The starting design was a 69-residue minibinder that laid its third strand along a polysaccharide deacetylase from a Bacteroidaceae bacterium, with two helices adding contacts alongside. All structures and effects on binding here were computed, and none was tested by experiment.

Target sequence: MNPEEKAVYLTFDDGPIPEVTPWVLDVLDHYGIKATFFMVGDNIRKHPKEFEMVKARGHRLGNHTFNHFGGFRHGIRSYMENVEKANVYLQTDLFRPPHGWMKWSQYIVVKRKYRIVMWDLVTRDYSYRLNGRDVLLNVRKYARPGSIITFHDSLRSHDKLLYALPRAIEWLLSQGYEFKVFD

Starting binder: MEVDLDALLAAGRVREIREGGLLLVIVPVDGEPYVMPFSERAEDNREQVEESLEEFLEELREKARERRQ

This is the structural model for those sequences.
């Protein structure tokens, strides 16, 4: 009999961003947890110090394309060139498509080379319609064992993260969850 | 070759296909399908998934309108 593991996977998209990512890392260190960061290659190029901070603190790296390419506007060759350009820095087998959508051709090719990691709990921290309490409530309402929880370490999400991230972590810990990264 | 988002939206065809709860597919009138993989748990969070899709489609319609100006 295999007991069900009570764990969640915190994931962060769109970093590294100097104004946000270091603070996110400090919060994670405070609680002693690791997360997975799906980073944009151009942000790594612009912010190598913050990229090295993520690596040095032992978090899992994921690929989010070099220029945050959605699948709709790009052919398979251009899309894959962008993905691989980011992976020069990231050297990971984890990929999350920006906006979640791909053309069928892109999906088939990406799936052969990468493990595609989506989400099942979007906090909506990017939304101009929500505040930090709304973001926290999304975590509390939908979190369950095995949840892949998506935040964004971006300027757009910064104010909502300041409120929601520490409180979401504390709530999850209070419910007995462990925090894991992908193999 | 670029996907024509306006043509997709004008066709008005959105098909949700769940294969074990793992893949949402949009089938346009012309061109290749678009896919979004889901975790097998997405059904429990269907409201958030549907809201995310609607927000995504609205962003794409807005970008299409901006290009025409």
């Amino acid at each position: 009999m295999n007991p069900e593991e009570k764990a969640v996977y915190l994931t962060f998209d769109d970093g590294p961003i100097p104004e946000v990512t270091p603070w996110v890392l400090d919060v994670l260190d405070h609680y002693g947890i690791k997360a997975t960061f799906f980073m944009v290659g151009d942000n790594i190029r612009k912010h190598p110090k913050e990229f090295e901070m993520v690596k040095a603190r032992g978090h899992r790296l994921g690929n989010h394309t070099f220029n945050h390419f959605g699948g709709f506007r790009h052919g398979i060759r251009s899309y894959m060139e962008n993905v691989e350009k980011a992976n020069v820095y990231l050297q990971t087998d984890l990929f999350r498509p920006p906006h979640g959508w791909m053309k069928w051709s892109q999906y088939i090719v990406v799936k052969r080379k990468y493990r595609i990691v989506m989400w099942d709990l979007v906090t909506r921290d990017y939304s101009y319609r929500l505040n930090g309490r709304d973001v926290l409530l999304n975590v509390r309402k939908y979190a369950r064992p095995g949840s892949i929880i998506t935040f964004h370490d971006s300027l757009r999400s910064h104010d909502k993260l300041l409120y929601a991230l520490p409180r979401a972590i504390e709530w999850l810990l209070s419910q007995g969850y462990e925090f894991k990264v992908f193999d | 070759m670029e996907v024509d988002l306006d043509a997709l939206l004008a066709a008005g065809r959105v098909r949700e296909i769940r294969e074990g709860g793992l893949l949402l597919v949009i089938v346009p009138v012309d061109g290749e399908p678009y896919v979004m993989p889901f975790s097998e748990r997405a059904e429990d969070n269907r409201e958030q998934v549907e809201e995310s899709l609607e927000e995504f489609l609205e962003e794409l319609r807005e970008k299409a309108r901006e290009r025409r100006q």

Binder P33 and V35 made backbone hydrogen bonds with target W104 and M102. Binder Y34 and F56 lay against target F72 and W101, while binder R41, D44 and N45 met a polar patch spanning target D120, Y142 and R144. Each mutant was made from the best design so far and compared with it.

The first mutant, I26->F + F56->Y, left predicted affinity about the same. Position 26, in the second strand, still touched target W101, while the helical position 56 traded target F72 for W119. The new aromatics seemed only to rearrange the packing, and neither was kept.

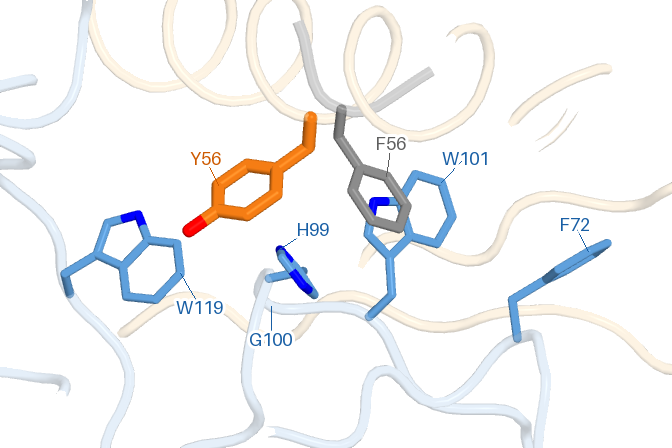
F56->Y near target F72, H99, W101 and W119, with the old side chain gray, the new one orange and target residues blue. These views use one predicted model apiece and draw its polar contacts as dashes; a bond that most other predictions lack is treated as absent in the text.

With E2->R + V3->E, predicted affinity again held level. These loop positions near the binder's N-terminus had no lasting contact with the target before or after, so their new charges had no evident partner.

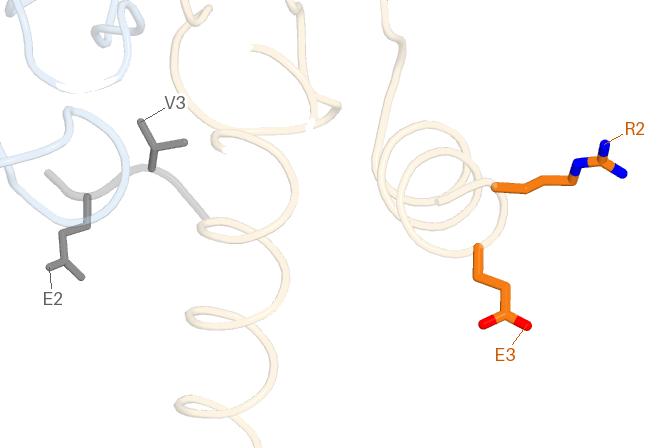
E2->R + V3->E, with the old binder overlaid on the new pose and no target residue near enough to draw.

M36->L + E55->W made no real difference to predicted affinity. In the third strand, leucine retained target G100, W101 and W119 but lost M118. In the third helix, tryptophan gave up a salt bridge to target R124 and a hydrogen bond to Y126 to lie against H99 and W101. Gains and losses may have cancelled, and the starting design stayed.

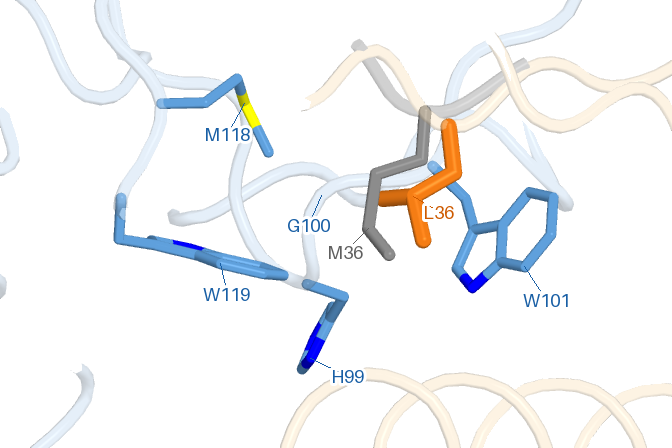
M36->L beside target G100, W101, M118 and W119.

For D44->R + S52->A, predicted affinity rose sharply. The aspartate in the second helix had formed a salt bridge with target R144. Arginine instead paired with target D120, rested against R144 and hydrogen-bonded to the P145 backbone. In the third helix, alanine settled onto target W119, which serine had only grazed. Farther away, binder E19 gained target Y107 and K111. Removing an acid near target D120 and offering the tryptophan a nonpolar neighbor could both have helped, but their shares were not separated. Both mutations were carried forward.

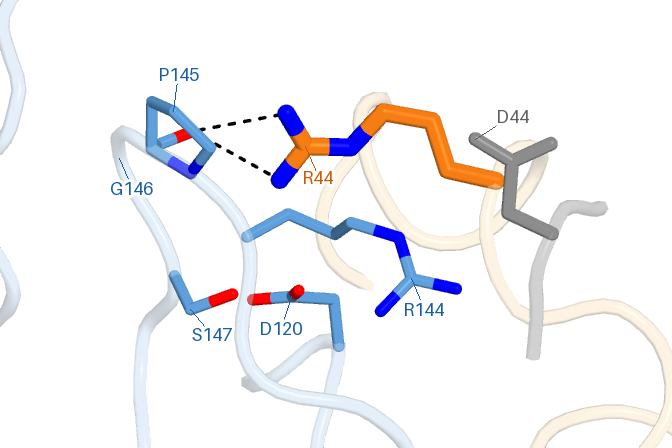
D44->R among target D120, R144 and P145.

Y34->F brought a steep fall in predicted affinity. This third-strand ring still touched target F72, W101 and K103, and added M102, so its own contacts did not explain the loss. Elsewhere, binder L22 lost target I116 and binder L24 lost W104 and Y107, suggesting a shift in how the sheet sat. Tyrosine stayed.

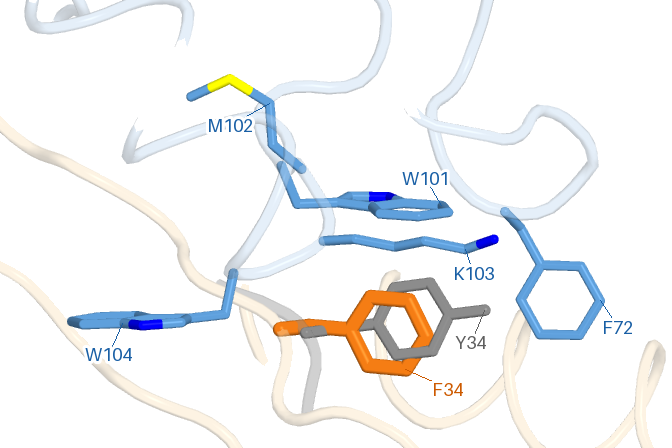
Y34->F beside target F72, W101 and K103.

M36->L, now alone, also made predicted affinity fall a long way. Methionine here had touched target W101, and leucine added G100 and M118, but binder E19 and L22 lost their target contacts. Since the same mutation had been tolerated alongside E55->W in the starting design, its cost probably depended on the surroundings. Methionine was retained.

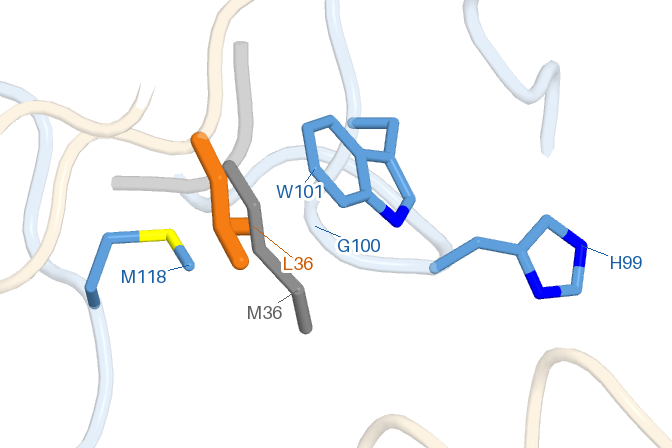
M36->L near target G100, W101 and M118.

Predicted affinity rose with P37->L, one step along the strand. Proline had touched target M118. Leucine reached target W101, M102, Y107 and I116 as well, and made a backbone hydrogen bond with G100. Proline lacks an amide hydrogen, so replacing it plausibly extended the strand pairing while filling a hydrophobic patch. This became the best design so far.

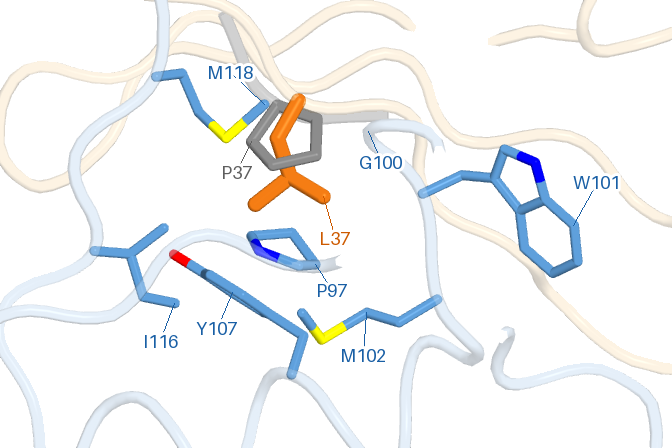
P37->L among target G100, W101, M102, Y107, I116 and M118.

E47->F + E66->Y, both in the third helix, left predicted affinity essentially unchanged. Phenylalanine leaned on target Y142 in place of a hydrogen bond to it and a salt bridge to K141. Tyrosine lost the salt bridge to target R73 and found no regular partner. Those probably exposed ion pairs seemed to contribute little, though the glutamates stayed.

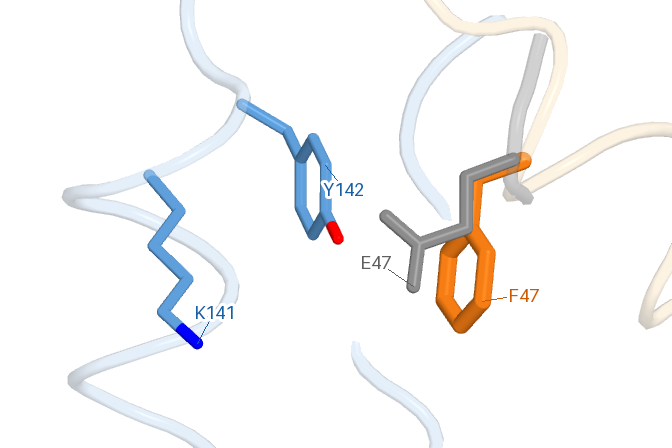
E47->F next to target K141 and Y142.

When S39->E + L60->E was tried, predicted affinity fell. At the end of the third strand, glutamate preserved serine's backbone bond with target W119 but pressed against M118 and I148. In the third helix, position 60 lost target W101, as did binder L37 nearby. Charges in these largely nonpolar surroundings may have been costly, though neither mutation could be blamed alone. Both were dropped.

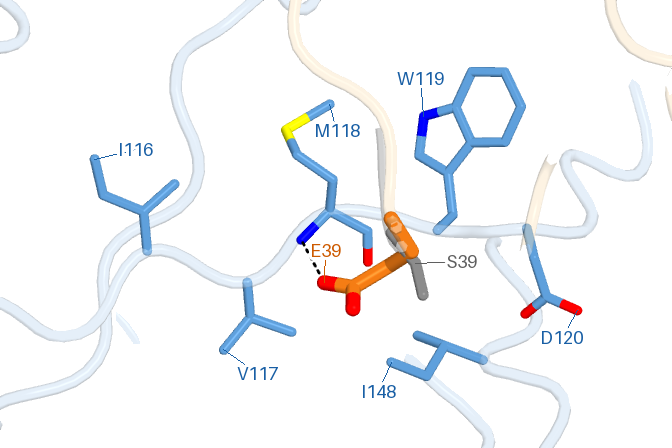
S39->E near target M118, W119, D120 and I148.

Predicted affinity hardly moved with R41->K, in the second helix. Lysine stayed against target D120 and G146 but lost the hydrogen bond to the P145 backbone, which suggested that bond was dispensable. Arginine remained.

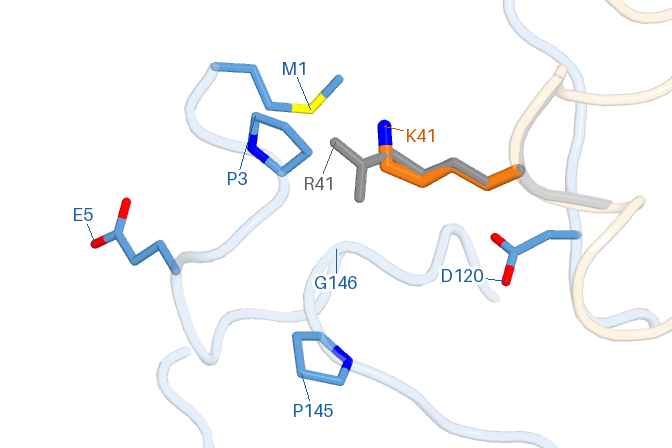
R41->K beside target D120, P145 and G146.

L5->F had no appreciable effect on predicted affinity. Neither side chain at this first-helix position engaged the target consistently, and the mutation was set aside.

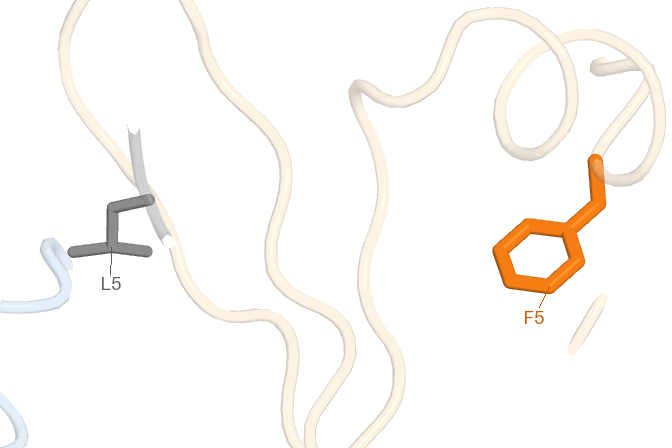
L5->F, with the old binder overlaid on the new pose and no target residue within drawing range.

The mutant Y34->L + L60->I roughly matched the best design so far in predicted affinity. Leucine kept tyrosine's contacts with target F72, W101 and K103, while isoleucine let go of W101. In this setting, neither the ring nor the hydroxyl at 34 appeared essential, so the earlier loss with phenylalanine was hard to pin on the missing hydroxyl. Neither mutation was adopted.

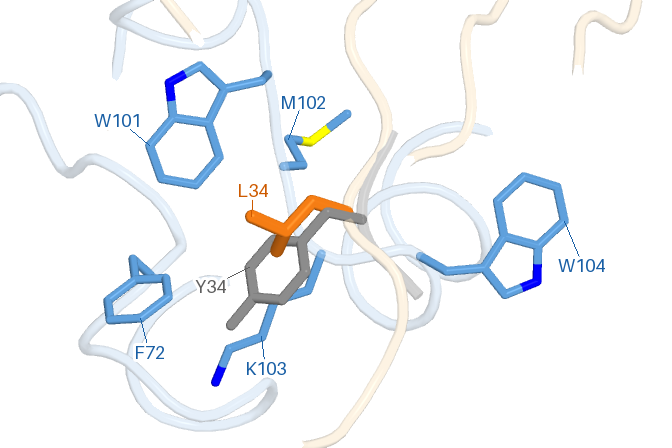
Y34->L against target F72, W101 and K103.

N45->R caused predicted affinity to fall. In the loop between the second and third helices, asparagine had hydrogen-bonded to the backbones of target D120 and Y142. Arginine held no persistent contact, and neighboring binder R44 lost target D120, R144 and P145. The short amide apparently fitted a spot where a long, charged chain did not, and it stayed.

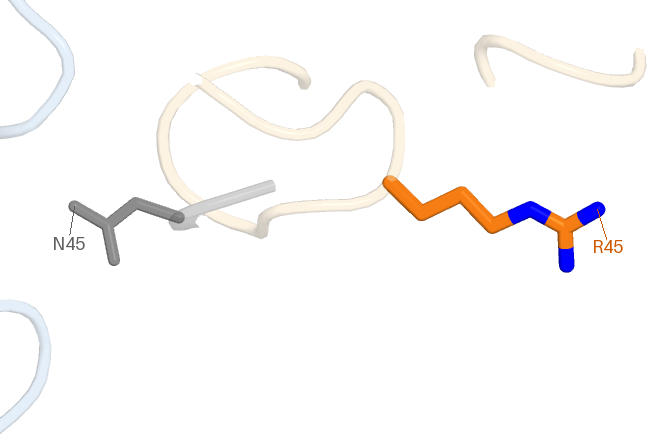
N45->R, with the old binder overlaid on the new pose and no target residue close enough to show.

With Q48->V + E51->D, predicted affinity stayed about level. In the third helix, valine exchanged a hydrogen bond to the target V122 backbone for contact with W119, while keeping Y142. The shorter aspartate no longer reached target R124. Nonpolar packing may have offset the polar losses, and the pair was not kept.

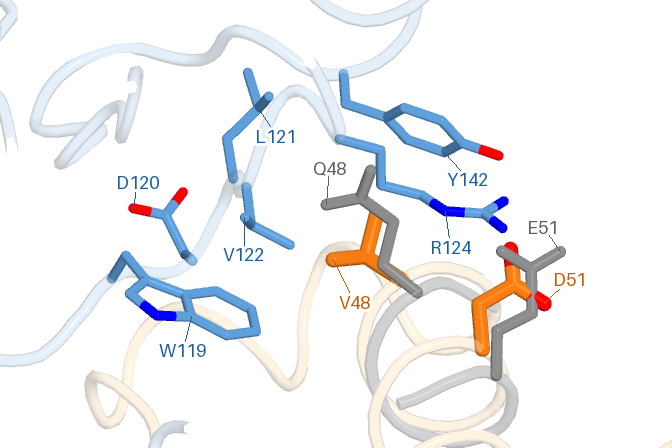
Q48->V + E51->D near target W119, V122, R124 and Y142.

R44->H produced no clear change in predicted affinity. Histidine lost the salt bridge to target D120 and the bond to P145, but stayed against R144 and hydrogen-bonded to it through its own backbone. Arginine was retained, although its salt bridge now looked an unlikely sole cause of the earlier gain.

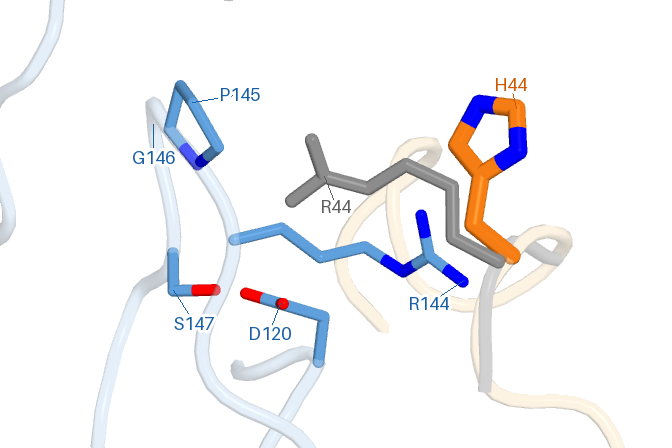
R44->H beside target D120, R144 and P145.

F38->A + K63->L gave a rise in predicted affinity. In the third strand, alanine still touched target W119 despite its smaller size. In the third helix, lysine had rested on target F72, whereas leucine contacted both F72 and W101. Binder E59 also gained a hydrogen bond to target H99. An uncharged side chain may have suited those aromatic rings, or less bulk at 38 may have eased the fit. The two were carried forward together.

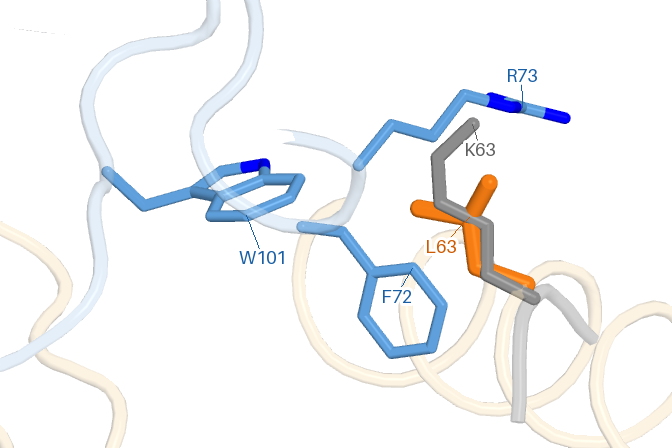
K63->L near target F72, R73 and W101.

On this new background, R41->K again left predicted affinity flat. Lysine lost the bond to the target P145 backbone, kept the one to G146 and added a salt bridge to target E4. Either basic residue seemed to serve, and arginine stayed.

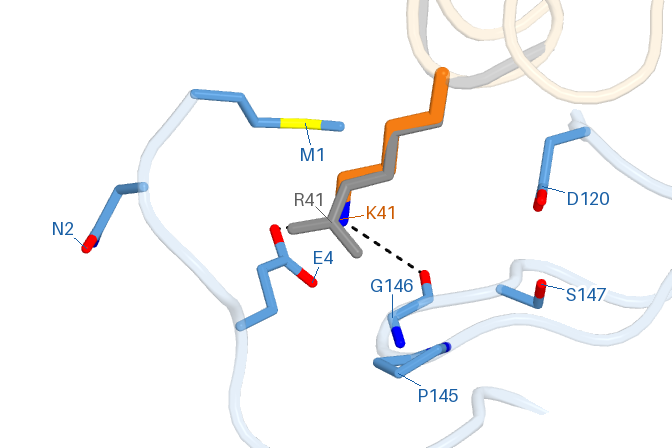
R41->K among target E4, D120, P145 and G146.

P33->D neither raised nor lowered predicted affinity appreciably. Aspartate in the third strand preserved both the packing and the backbone hydrogen bond with target W104. That bond could use the carbonyl oxygen common to both residues, which may explain the tolerance. Proline was kept.

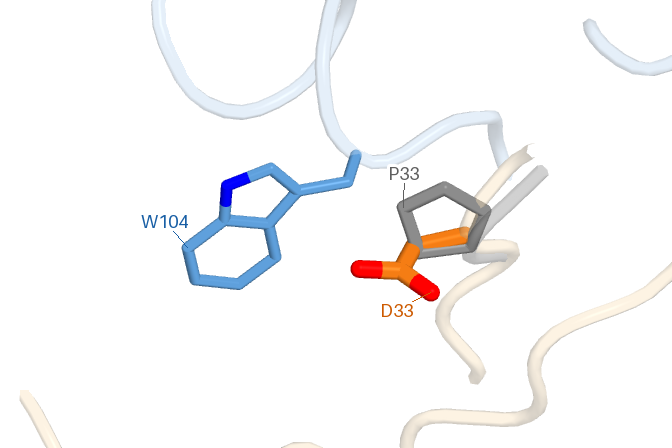
P33->D next to target W104.

The best design overall combined P37->L + F38->A + D44->R + S52->A + K63->L. Its predicted affinity was far above that of the start, and its interface was modeled with confidence.

Final binder: MEVDLDALLAAGRVREIREGGLLLVIVPVDGEPYVMLASERAERNREQVEEALEEFLEELRELARERRQ

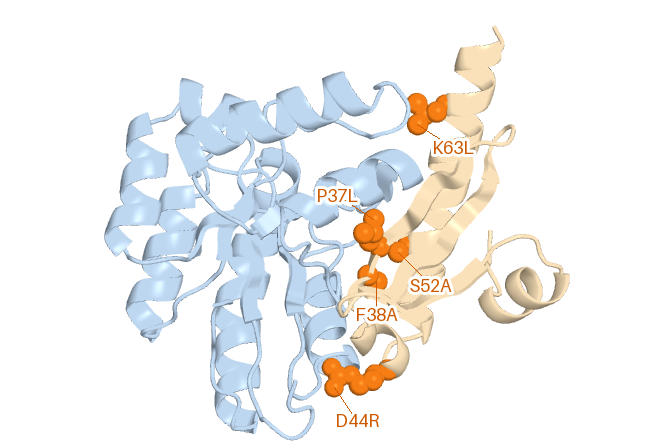
The final complex, with the target pale blue, the binder pale orange and side chains that differ from the start as orange spheres.

Taken together, the predictions favored a binder strand whose positions 33, 35, 37 and 39 made backbone bonds with target W104, M102, G100 and W119. They favored leucine over proline at 37, facing the hydrophobic patch around target M102, Y107, I116 and M118. Small alanines at 38 and 52 against target W119, and leucine at 63 against F72 and W101, belonged to favored pairs of mutations. Near target D120, the models preferred asparagine at 45 and accepted arginine or lysine at 41 and arginine or histidine at 44.

The predictions argued against phenylalanine at 34, leucine alone at 36, arginine at 45 and glutamates at 39 and 60 together. Changes near the binder's N-terminus, or to the third helix's outlying salt bridges, offered no clear predicted benefit.